# Designing a minibinder for an Hpt domain-containing protein

The target is an Hpt domain-containing protein from Hypnocyclicus thermotrophus.

Target sequence: MVIIMTNEELKKIFLENNNKILNNLDKNNDNYRQAIHKLCSIAMCFDDDIVIDLSIEIAENKENKKLVKEKLDNLNNYIQINYKNY

Starting minibinder: MSALERYIERIEKMIIATIPELGDEVKSIREEAKEKGESVLETLKKIAKAIEEVIKQGAKDLEFLLNKLKQLIEIEEKKEEEKQ

The two are predicted to dock like this:
Amino acid sequence: MVIIMTNEELKKIFLENNNKILNNLDKNNDNYRQAIHKLCSIAMCFDDDIVIDLSIEIAENKENKKLVKEKLDNLNNYIQINYKNY
Amino acid sequence: MSALERYIERIEKMIIATIPELGDEVKSIREEAKEKGESVLETLKKIAKAIEEVIKQGAKDLEFLLNKLKQLIEIEEKKEEEKQ
Repeated sequence: MVIIMTNEELKKIFLENNNKILNNLDKNNDNYRQAIHKLCSIAMCFDDDIVIDLSIEIAENKENKKLVKEKLDNLNNYIQINYKNY
Repeated sequence: MSALERYIERIEKMIIATIPELGDEVKSIREEAKEKGESVLETLKKIAKAIEEVIKQGAKDLEFLLNKLKQLIEIEEKKEEEKQ
């Protein structure tokens, strides 16, 4: 059975997970790693190359916390500007 | 390269970055498909099955991706039926 998620739910879950990553930047634990995996999994649902490619870049550089914060802030801003009606 | 093939490349790249062992399996699936001339649809089904197995082992984070892949598989199967 395929679970169908509304666009509003997709955006909400994505931004909540992004905040979880931001709140765990100073930690090297399973919560941080799991949130990074979830970021990419949700991003693939947007059908948006910018969302997908930024998320992959974050995952590729998950050990560089400054870069992760910078790219996540950019991604969050992109979502707020381009997905307002979600 | 088709839009679906580009999407599959992104799946491989993402999984390699997050779950390297699964990434190696996805890479093997794509290589075997090229050698045997398997369709993009068959490749997608095999990737979805591999993802489903790691979800059963605890990788619940991938459920969003699996649900998306199942949607794409349904779309592609309908296209194949319409060609007949």

Every structure here, and every gain, loss or lack of change in binding, is a computational estimate rather than a measurement.

## Helices 1 and 4 around the target's Met44 and Ser41

The first variant changes the binder's lysine 68 to valine. Lys68, on helix 4, lies against the target's Cys45 and forms a salt bridge with its Asp47. The substitution is predicted to diminish binding sharply, so the starting design remains the current lead. Val68 touches the target's Ile4 instead, and hydrogen bonds from the binder's Tyr7 and Asp61 disappear. Some contacts form elsewhere, but they probably cannot make up for a short, uncharged side chain's inability to pair with Asp47.

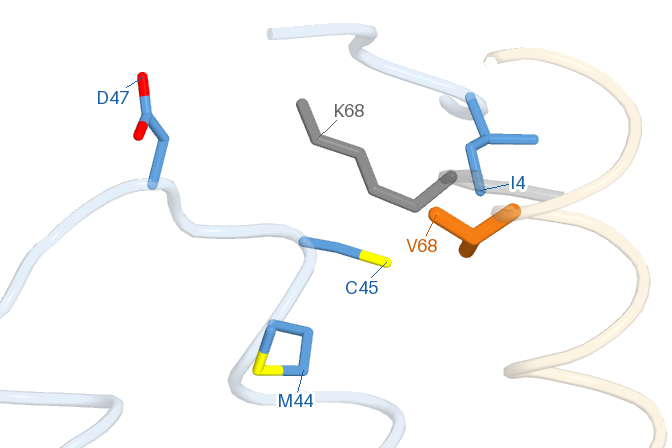
Lysine 68 to valine near the target's Ile4, Met44, Cys45 and Asp47, with the old side chain gray, the new one orange and target residues blue. These views use one predicted model apiece and draw its polar contacts as dashes; the text follows the consensus of the predictions, so the two can differ.

On helix 1, arginine 10 changes to tyrosine. Arg10 rests on the target's Asp49, Ile52 and Ile56 and forms salt bridges with Asp49 and Asp53. This variant scores far below the current lead, and no reliable bound arrangement emerges. Arginine offers both a flexible hydrocarbon stem for the isoleucines and a positive tip for the aspartates, a combination tyrosine presumably cannot replace.

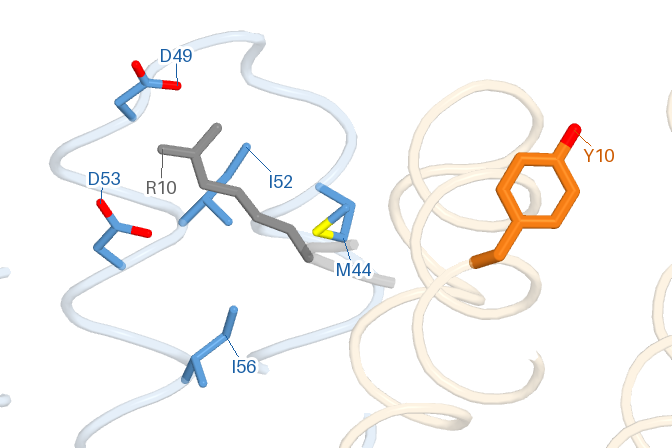
Arginine 10 to tyrosine, overlaid on the earlier design's pose, with the target's Met44, Asp49, Ile52, Asp53 and Ile56.

The neighboring isoleucine 11, which only grazes the target's Met44, changes to tryptophan. Binding is predicted to be severely impaired, and the binder's placement becomes uncertain. A residue that makes little contact may still have little room, and the large indole ring could crowd either Met44 or the binder's own helices.

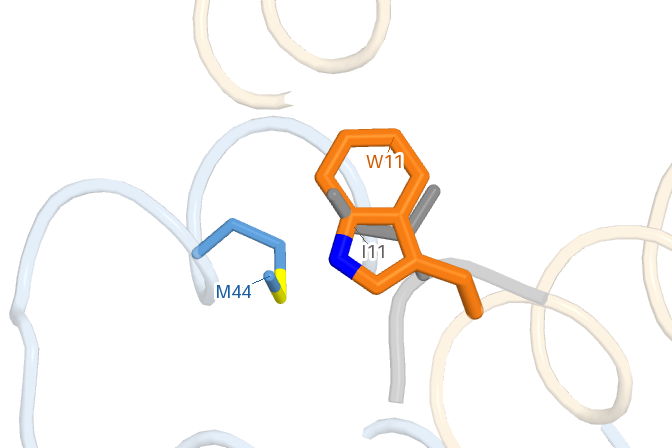
Isoleucine 11 to tryptophan beside the target's Met44.

Back on helix 4, leucine 62 changes to glutamine. Leu62 makes only marginal contact with the target's Ser41. The result scores well below the current lead, with no dependable model of the complex. Such a faint contact does not explain the loss, though a neutral amide may give up leucine's hydrophobic packing without gaining a strong polar interaction.

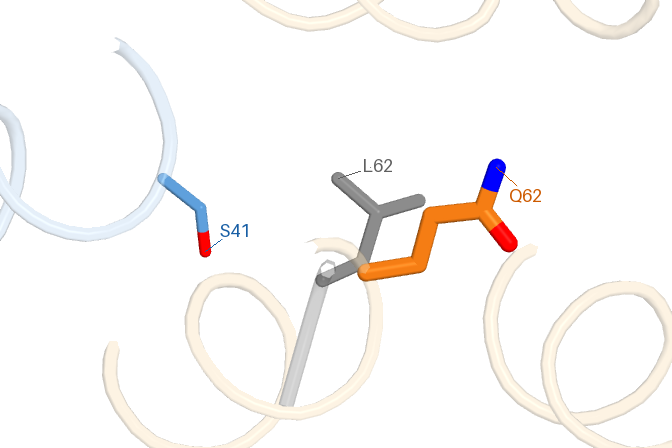
Leucine 62 to glutamine, overlaid on the earlier design's pose, beside the target's Ser41.

One variant combines tyrosine 7 to methionine, arginine 10 to proline and leucine 65 to isoleucine. Tyr7 lies on the target's Met44 and hydrogen-bonds to its backbone, while Arg10 spans the aspartate and isoleucine patch. Leu65 touches the target's Ser41 and Met44, with a backbone hydrogen bond to Ser41. Together the substitutions are predicted to diminish binding greatly, leaving no trustworthy pose. Proline removes a charge and tends to disrupt helices, and methionine lacks tyrosine's hydroxyl, but the blame cannot be apportioned.

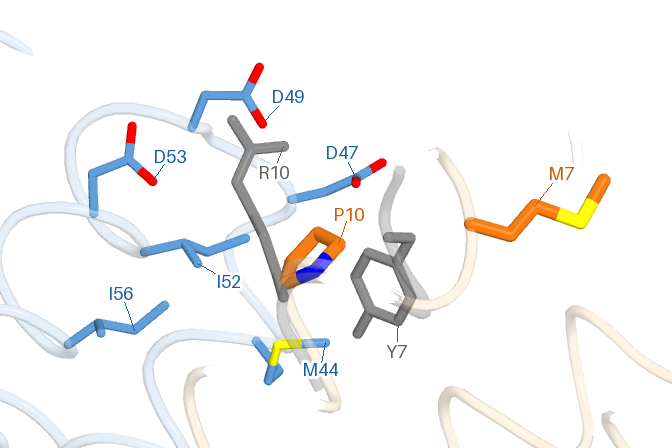
Arginine 10 to proline and tyrosine 7 to methionine, with the target's Met44, Asp47, Asp49, Ile52, Asp53 and Ile56.

Phenylalanine 64 changes to lysine. The Phe64 ring nestles among the target's Met5, Ile13, Lys38, Ser41 and Ile42. Lysine here is predicted to impair binding heavily, and the binder finds no convincing position. The likely cost is exchanging a broad hydrophobic ring for a positive charge in a largely nonpolar pocket bordered by another lysine.

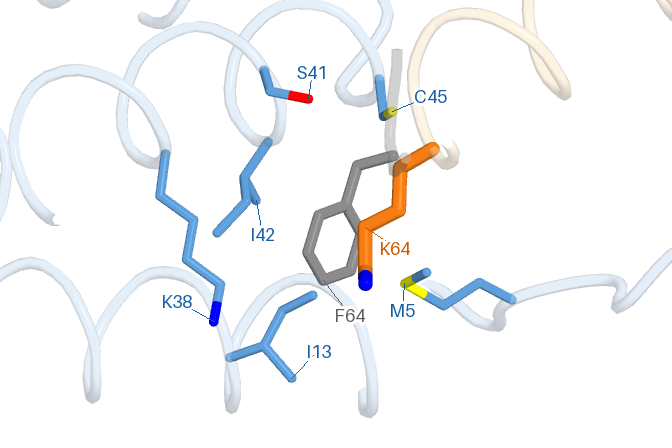
Phenylalanine 64 to lysine among the target's Met5, Ile13, Lys38, Ser41, Ile42 and Cys45.

The next variant changes lysine 13 to arginine, leucine 62 to glutamate and phenylalanine 64 to tyrosine. The binder's Lys13 leans on the target's Ile56, Leu62 brushes Ser41, and Phe64 fills the pocket just described. It scores about level with the current lead and is not kept. Arg13 adds a salt bridge to the target's Glu60, Glu62 hydrogen-bonds to its His37, and Tyr64 retains the pocket contacts. An aromatic ring seems to preserve the fit, although gains and losses could be canceling.

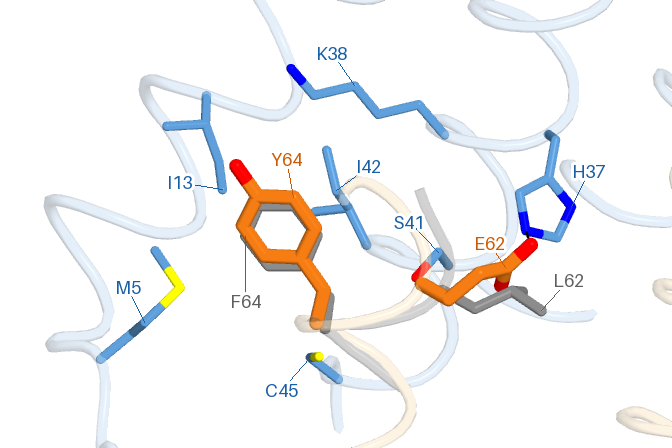
Phenylalanine 64 to tyrosine and leucine 62 to glutamate, with the target's Met5, Ile13, His37, Lys38, Ser41, Ile42 and Cys45.

## The binder's periphery

Glutamate 9 changes to tyrosine, isoleucine 16 to lysine and isoleucine 75 to glutamate. None of these binder residues touches the target consistently. Predicted binding is essentially unchanged, and the current lead stays. The replacements also make no lasting contact, which probably explains why such different chemistry is tolerated.

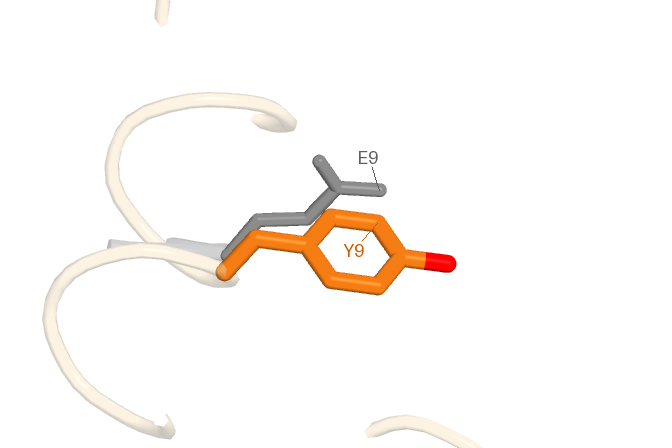
Glutamate 9 to tyrosine, with no target residue close enough to draw.

## Around the target's His37 and Ile56

This variant changes isoleucine 19 to leucine, aspartate 61 to glutamate and leucine 62 to aspartate. Ile19, in the loop after helix 1, skims the target's His37. Asp61 touches the target's His37 and Lys38 and has a backbone hydrogen bond with Ser41, which Leu62 just reaches. The combination is predicted to boost binding and becomes the current lead.

Leu19 now settles against His37, Asp62 both touches and hydrogen-bonds to it, and Glu61 keeps its predecessor's contacts. The binder's Met14 shifts from the target's Ile56 toward Ser41 and Met44. Closer engagement of the histidine is a plausible cause, though no single substitution can be credited.

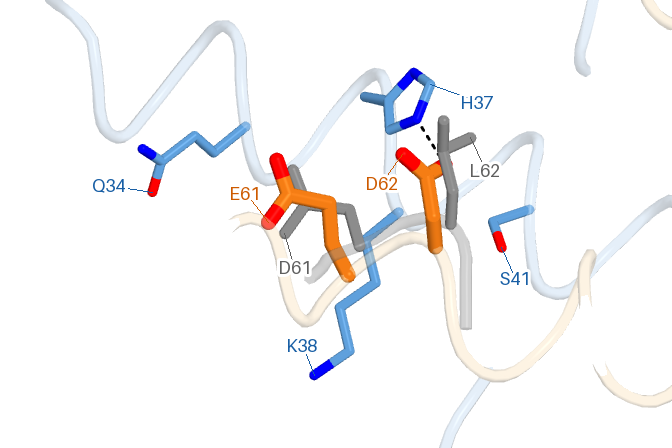
Aspartate 61 to glutamate and leucine 62 to aspartate, with the target's Gln34, His37, Lys38 and Ser41.

In that design, arginine 10 changes to serine, lysine 13 to proline and aspartate 62 to asparagine. Arg10 holds its salt bridges and now also reaches the target's Met44, Lys13 contacts the target's Ile56, and Asp62 bonds to its His37. This variant scores far below the current lead and yields no credible complex. Lost salt bridges, a proline within helix 1 and a neutralized partner for His37 could each contribute.

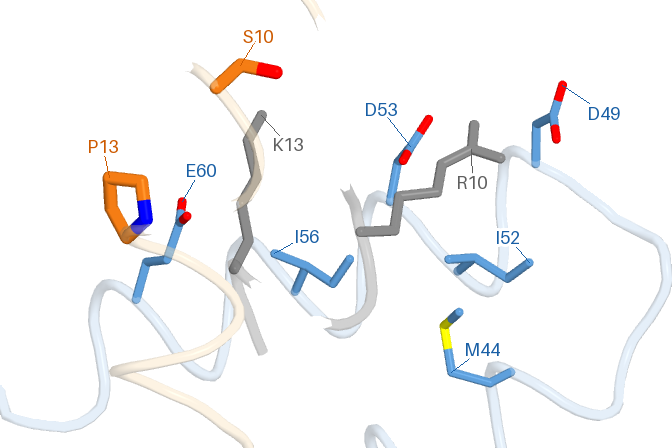
Arginine 10 to serine and lysine 13 to proline, overlaid on the earlier design's pose, with the target's Met44, Asp49, Ile52, Asp53, Ile56 and Glu60.

Glutamate 61 changes to threonine. Glu61 lies along the target's His37 and Lys38, with a backbone hydrogen bond to Ser41. The prediction is about the same, so glutamate stays. Thr61 retains only a faint touch on His37, suggesting that this position contributes less than its contacts imply.

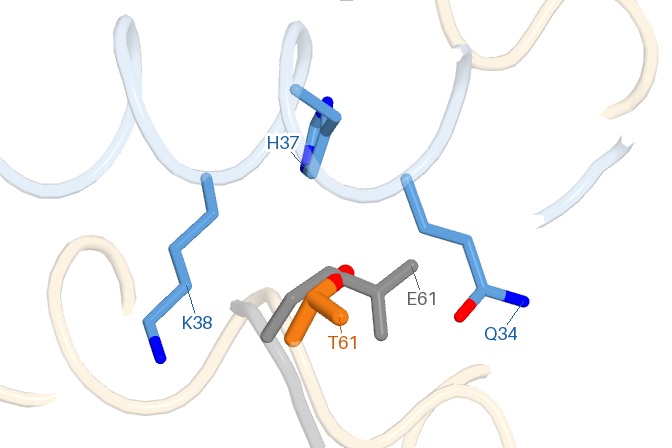
Glutamate 61 to threonine near the target's Gln34, His37 and Lys38.

## The target's N-terminus

Lysine 70, which lightly touches the target's Val2, changes to arginine. This variant scores on a par with the current lead and is not adopted. Arg70 hydrogen-bonds to the backbone of the target's Met1, and the binder's Asn67 gains contact with Ile3. Chain ends are often mobile, so contacts there may be worth little.

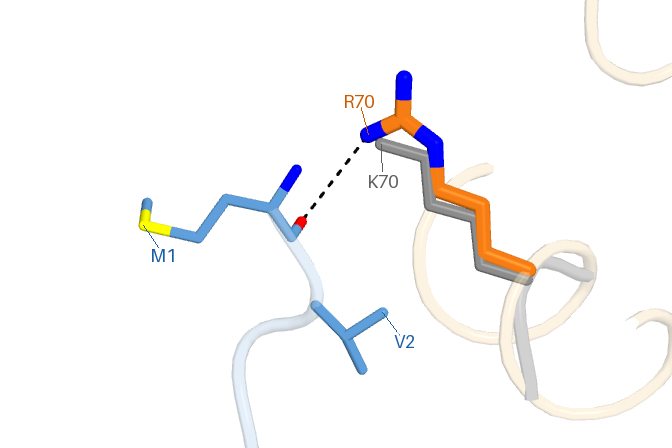
Lysine 70 to arginine beside the target's Met1 and Val2.

## The target's helix from His37 to Met44

Aspartate 62 changes to alanine. Asp62 sits against the target's His37 and hydrogen-bonds to it. This lone substitution is predicted to diminish binding drastically, and the pose can no longer be trusted. Alanine offers neither a carboxylate for the histidine nor the bulk of the original leucine. Together with the glutamine result, this suggests that position 62 needs an acidic group or, failing that, substantial hydrophobic packing.

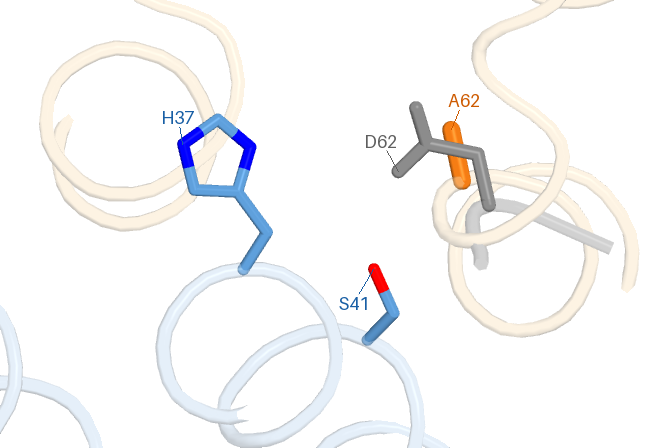
Aspartate 62 to alanine near the target's His37 and Ser41.

Methionine 14 changes to threonine, asparagine 67 to tyrosine and glutamate 74 to leucine. Met14 covers the target's Cys40, Ser41 and Met44, Asn67 grazes its Val2 and Ile3, and Glu74 has no persistent contact. The variant scores below the current lead. Thr14 reaches only Cys40, Tyr67 touches the target's Met5, and Leu74 stays clear. The binder's Thr18 also loses a backbone hydrogen bond with the target's Arg33. Shortening residue 14 may leave a gap, but its effect is not isolated.

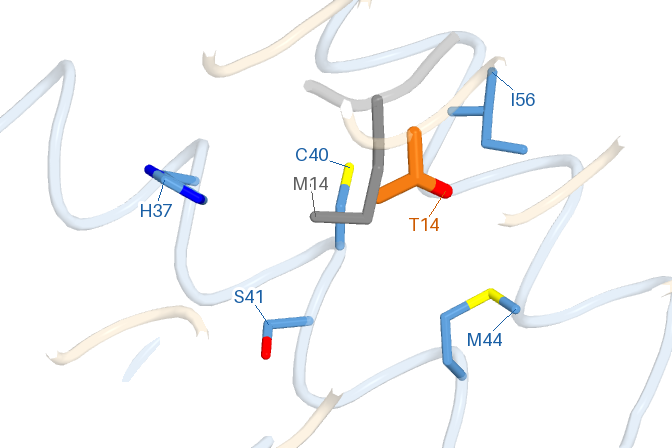
Methionine 14 to threonine, with the target's His37, Cys40, Ser41, Met44 and Ile56.

Isoleucine 11, which in the current lead presses on the target's Met44, changes to valine. The substitution is predicted to improve binding and is carried forward. Val11, shorter by one carbon, makes only slight contact with Met44. Considered alongside tryptophan, this suggests a cramped site where a smaller side chain lets its neighbors settle.

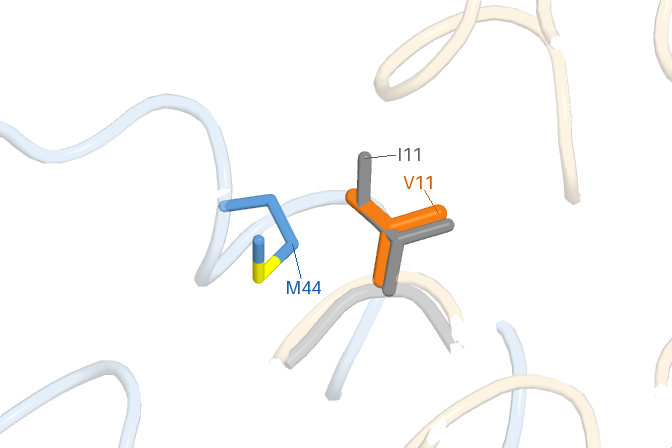
Isoleucine 11 to valine beside the target's Met44.

## Helix 2 and the binder's C-terminus

On helix 2, aspartate 24 changes to glutamate. Asp24 has no regular contact with the target. The variant scores above the current lead and takes its place. Glu24 also stays away from the target, so contacts do not explain the gain. Glutamate generally favors helices more than aspartate does and might steady the binder's fold.

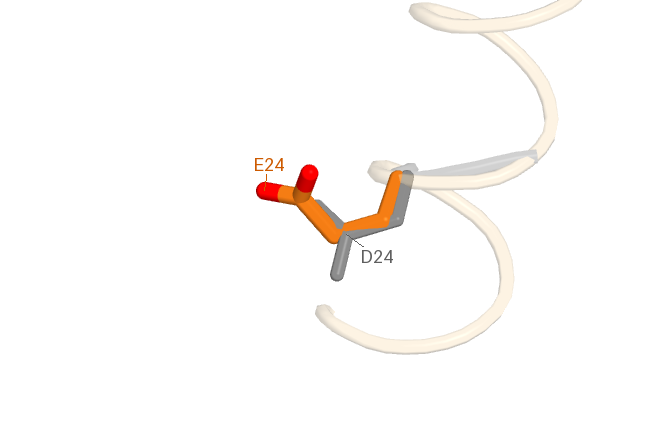
Aspartate 24 to glutamate, with no target residue within drawing range.

Glutamate 35, also on helix 2 and off the interface, changes to lysine. Predicted binding holds roughly steady, and the substitution is dropped. Lys35 makes no stable target contact, while the binder's Asn67 loses touch with the target's Ile3. Reversing this charge apparently matters little.

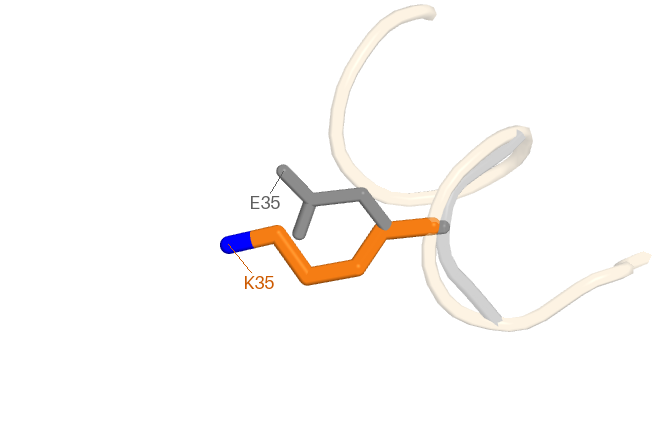
Glutamate 35 to lysine, with no target residue near enough to show.

Near the binder's C-terminus, lysine 83 changes to alanine. Lys83 does not engage the target. The variant scores much like the current lead, which is retained. Ala83 is likewise uninvolved, so there is probably no interaction to lose.

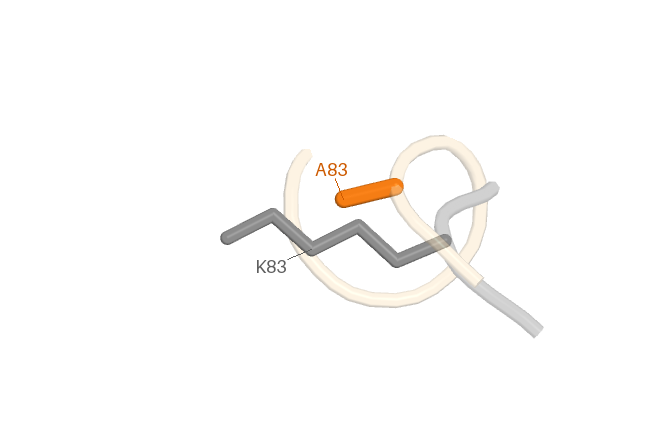
Lysine 83 to alanine, with no target residue close enough to appear.

## Helix 4 over the target's Ser41

Leucine 65 changes to isoleucine, this time alone. Leu65 rests on the target's Ser41 and Met44 and has a backbone hydrogen bond with Ser41. The substitution is predicted to impair binding and is not kept. Ile65 preserves those contacts, but the binder's Glu61 loses contact with the target's Gln34. Isoleucine branches closer to the backbone, which may subtly alter how helix 4 sits.

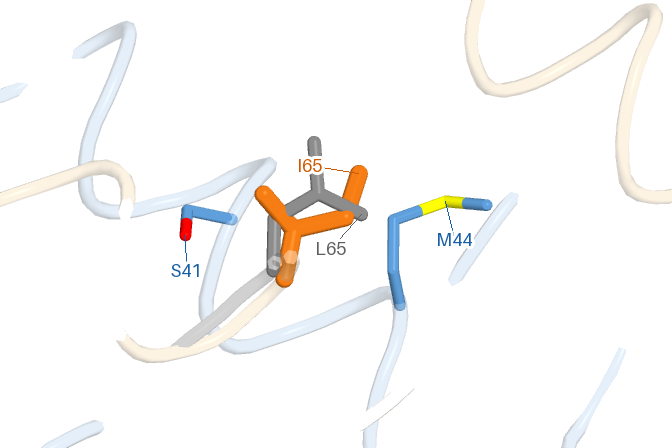
Leucine 65 to isoleucine against the target's Ser41 and Met44.

## What the target wants from a binder

The best design overall carries isoleucine 11 to valine, isoleucine 19 to leucine, aspartate 24 to glutamate, aspartate 61 to glutamate and leucine 62 to aspartate. It scores far above the starting design, and its interface is predicted with confidence.

Final minibinder: MSALERYIERVEKMIIATLPELGEEVKSIREEAKEKGESVLETLKKIAKAIEEVIKQGAKEDEFLLNKLKQLIEIEEKKEEEKQ

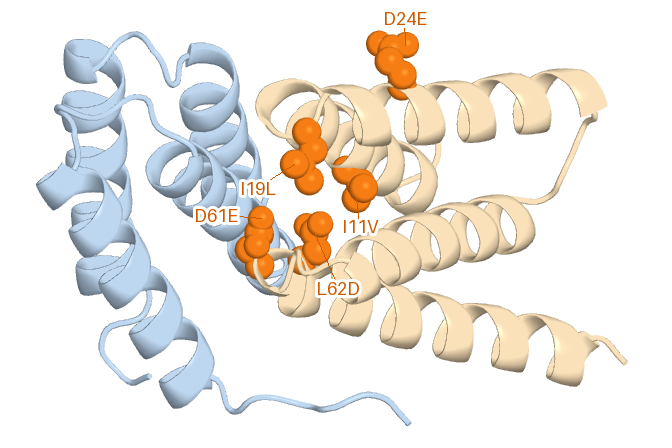
The whole final complex, with the target pale blue, the binder pale orange and side chains that differ from the start as orange spheres.

On helix 1, the predictions favor Arg10, long and positive, to pair with the target's Asp49 and Asp53, and a compact hydrophobic residue, valine, at position 11. The binder's Tyr7 and Met14 cover the target's Met44 and its Leu19 meets His37, although these positions were changed only in combinations.

On helix 4, they favor Asp62 facing the target's His37, an aromatic ring at 64 for the pocket around the target's Met5, Ile13 and Ile42, leucine at 65, and Lys68 to reach the target's Asp47. Positions 61 and 70 appear more forgiving, as do most tested sites off the interface, though glutamate is preferred to aspartate at 24.

The predictions argue against removing the positive charge at 10 or 68, adding bulk at 11, placing alanine or glutamine at 62, burying lysine at 64, or using isoleucine at 65. Prolines within helix 1 are also suspect, though they were never tested alone.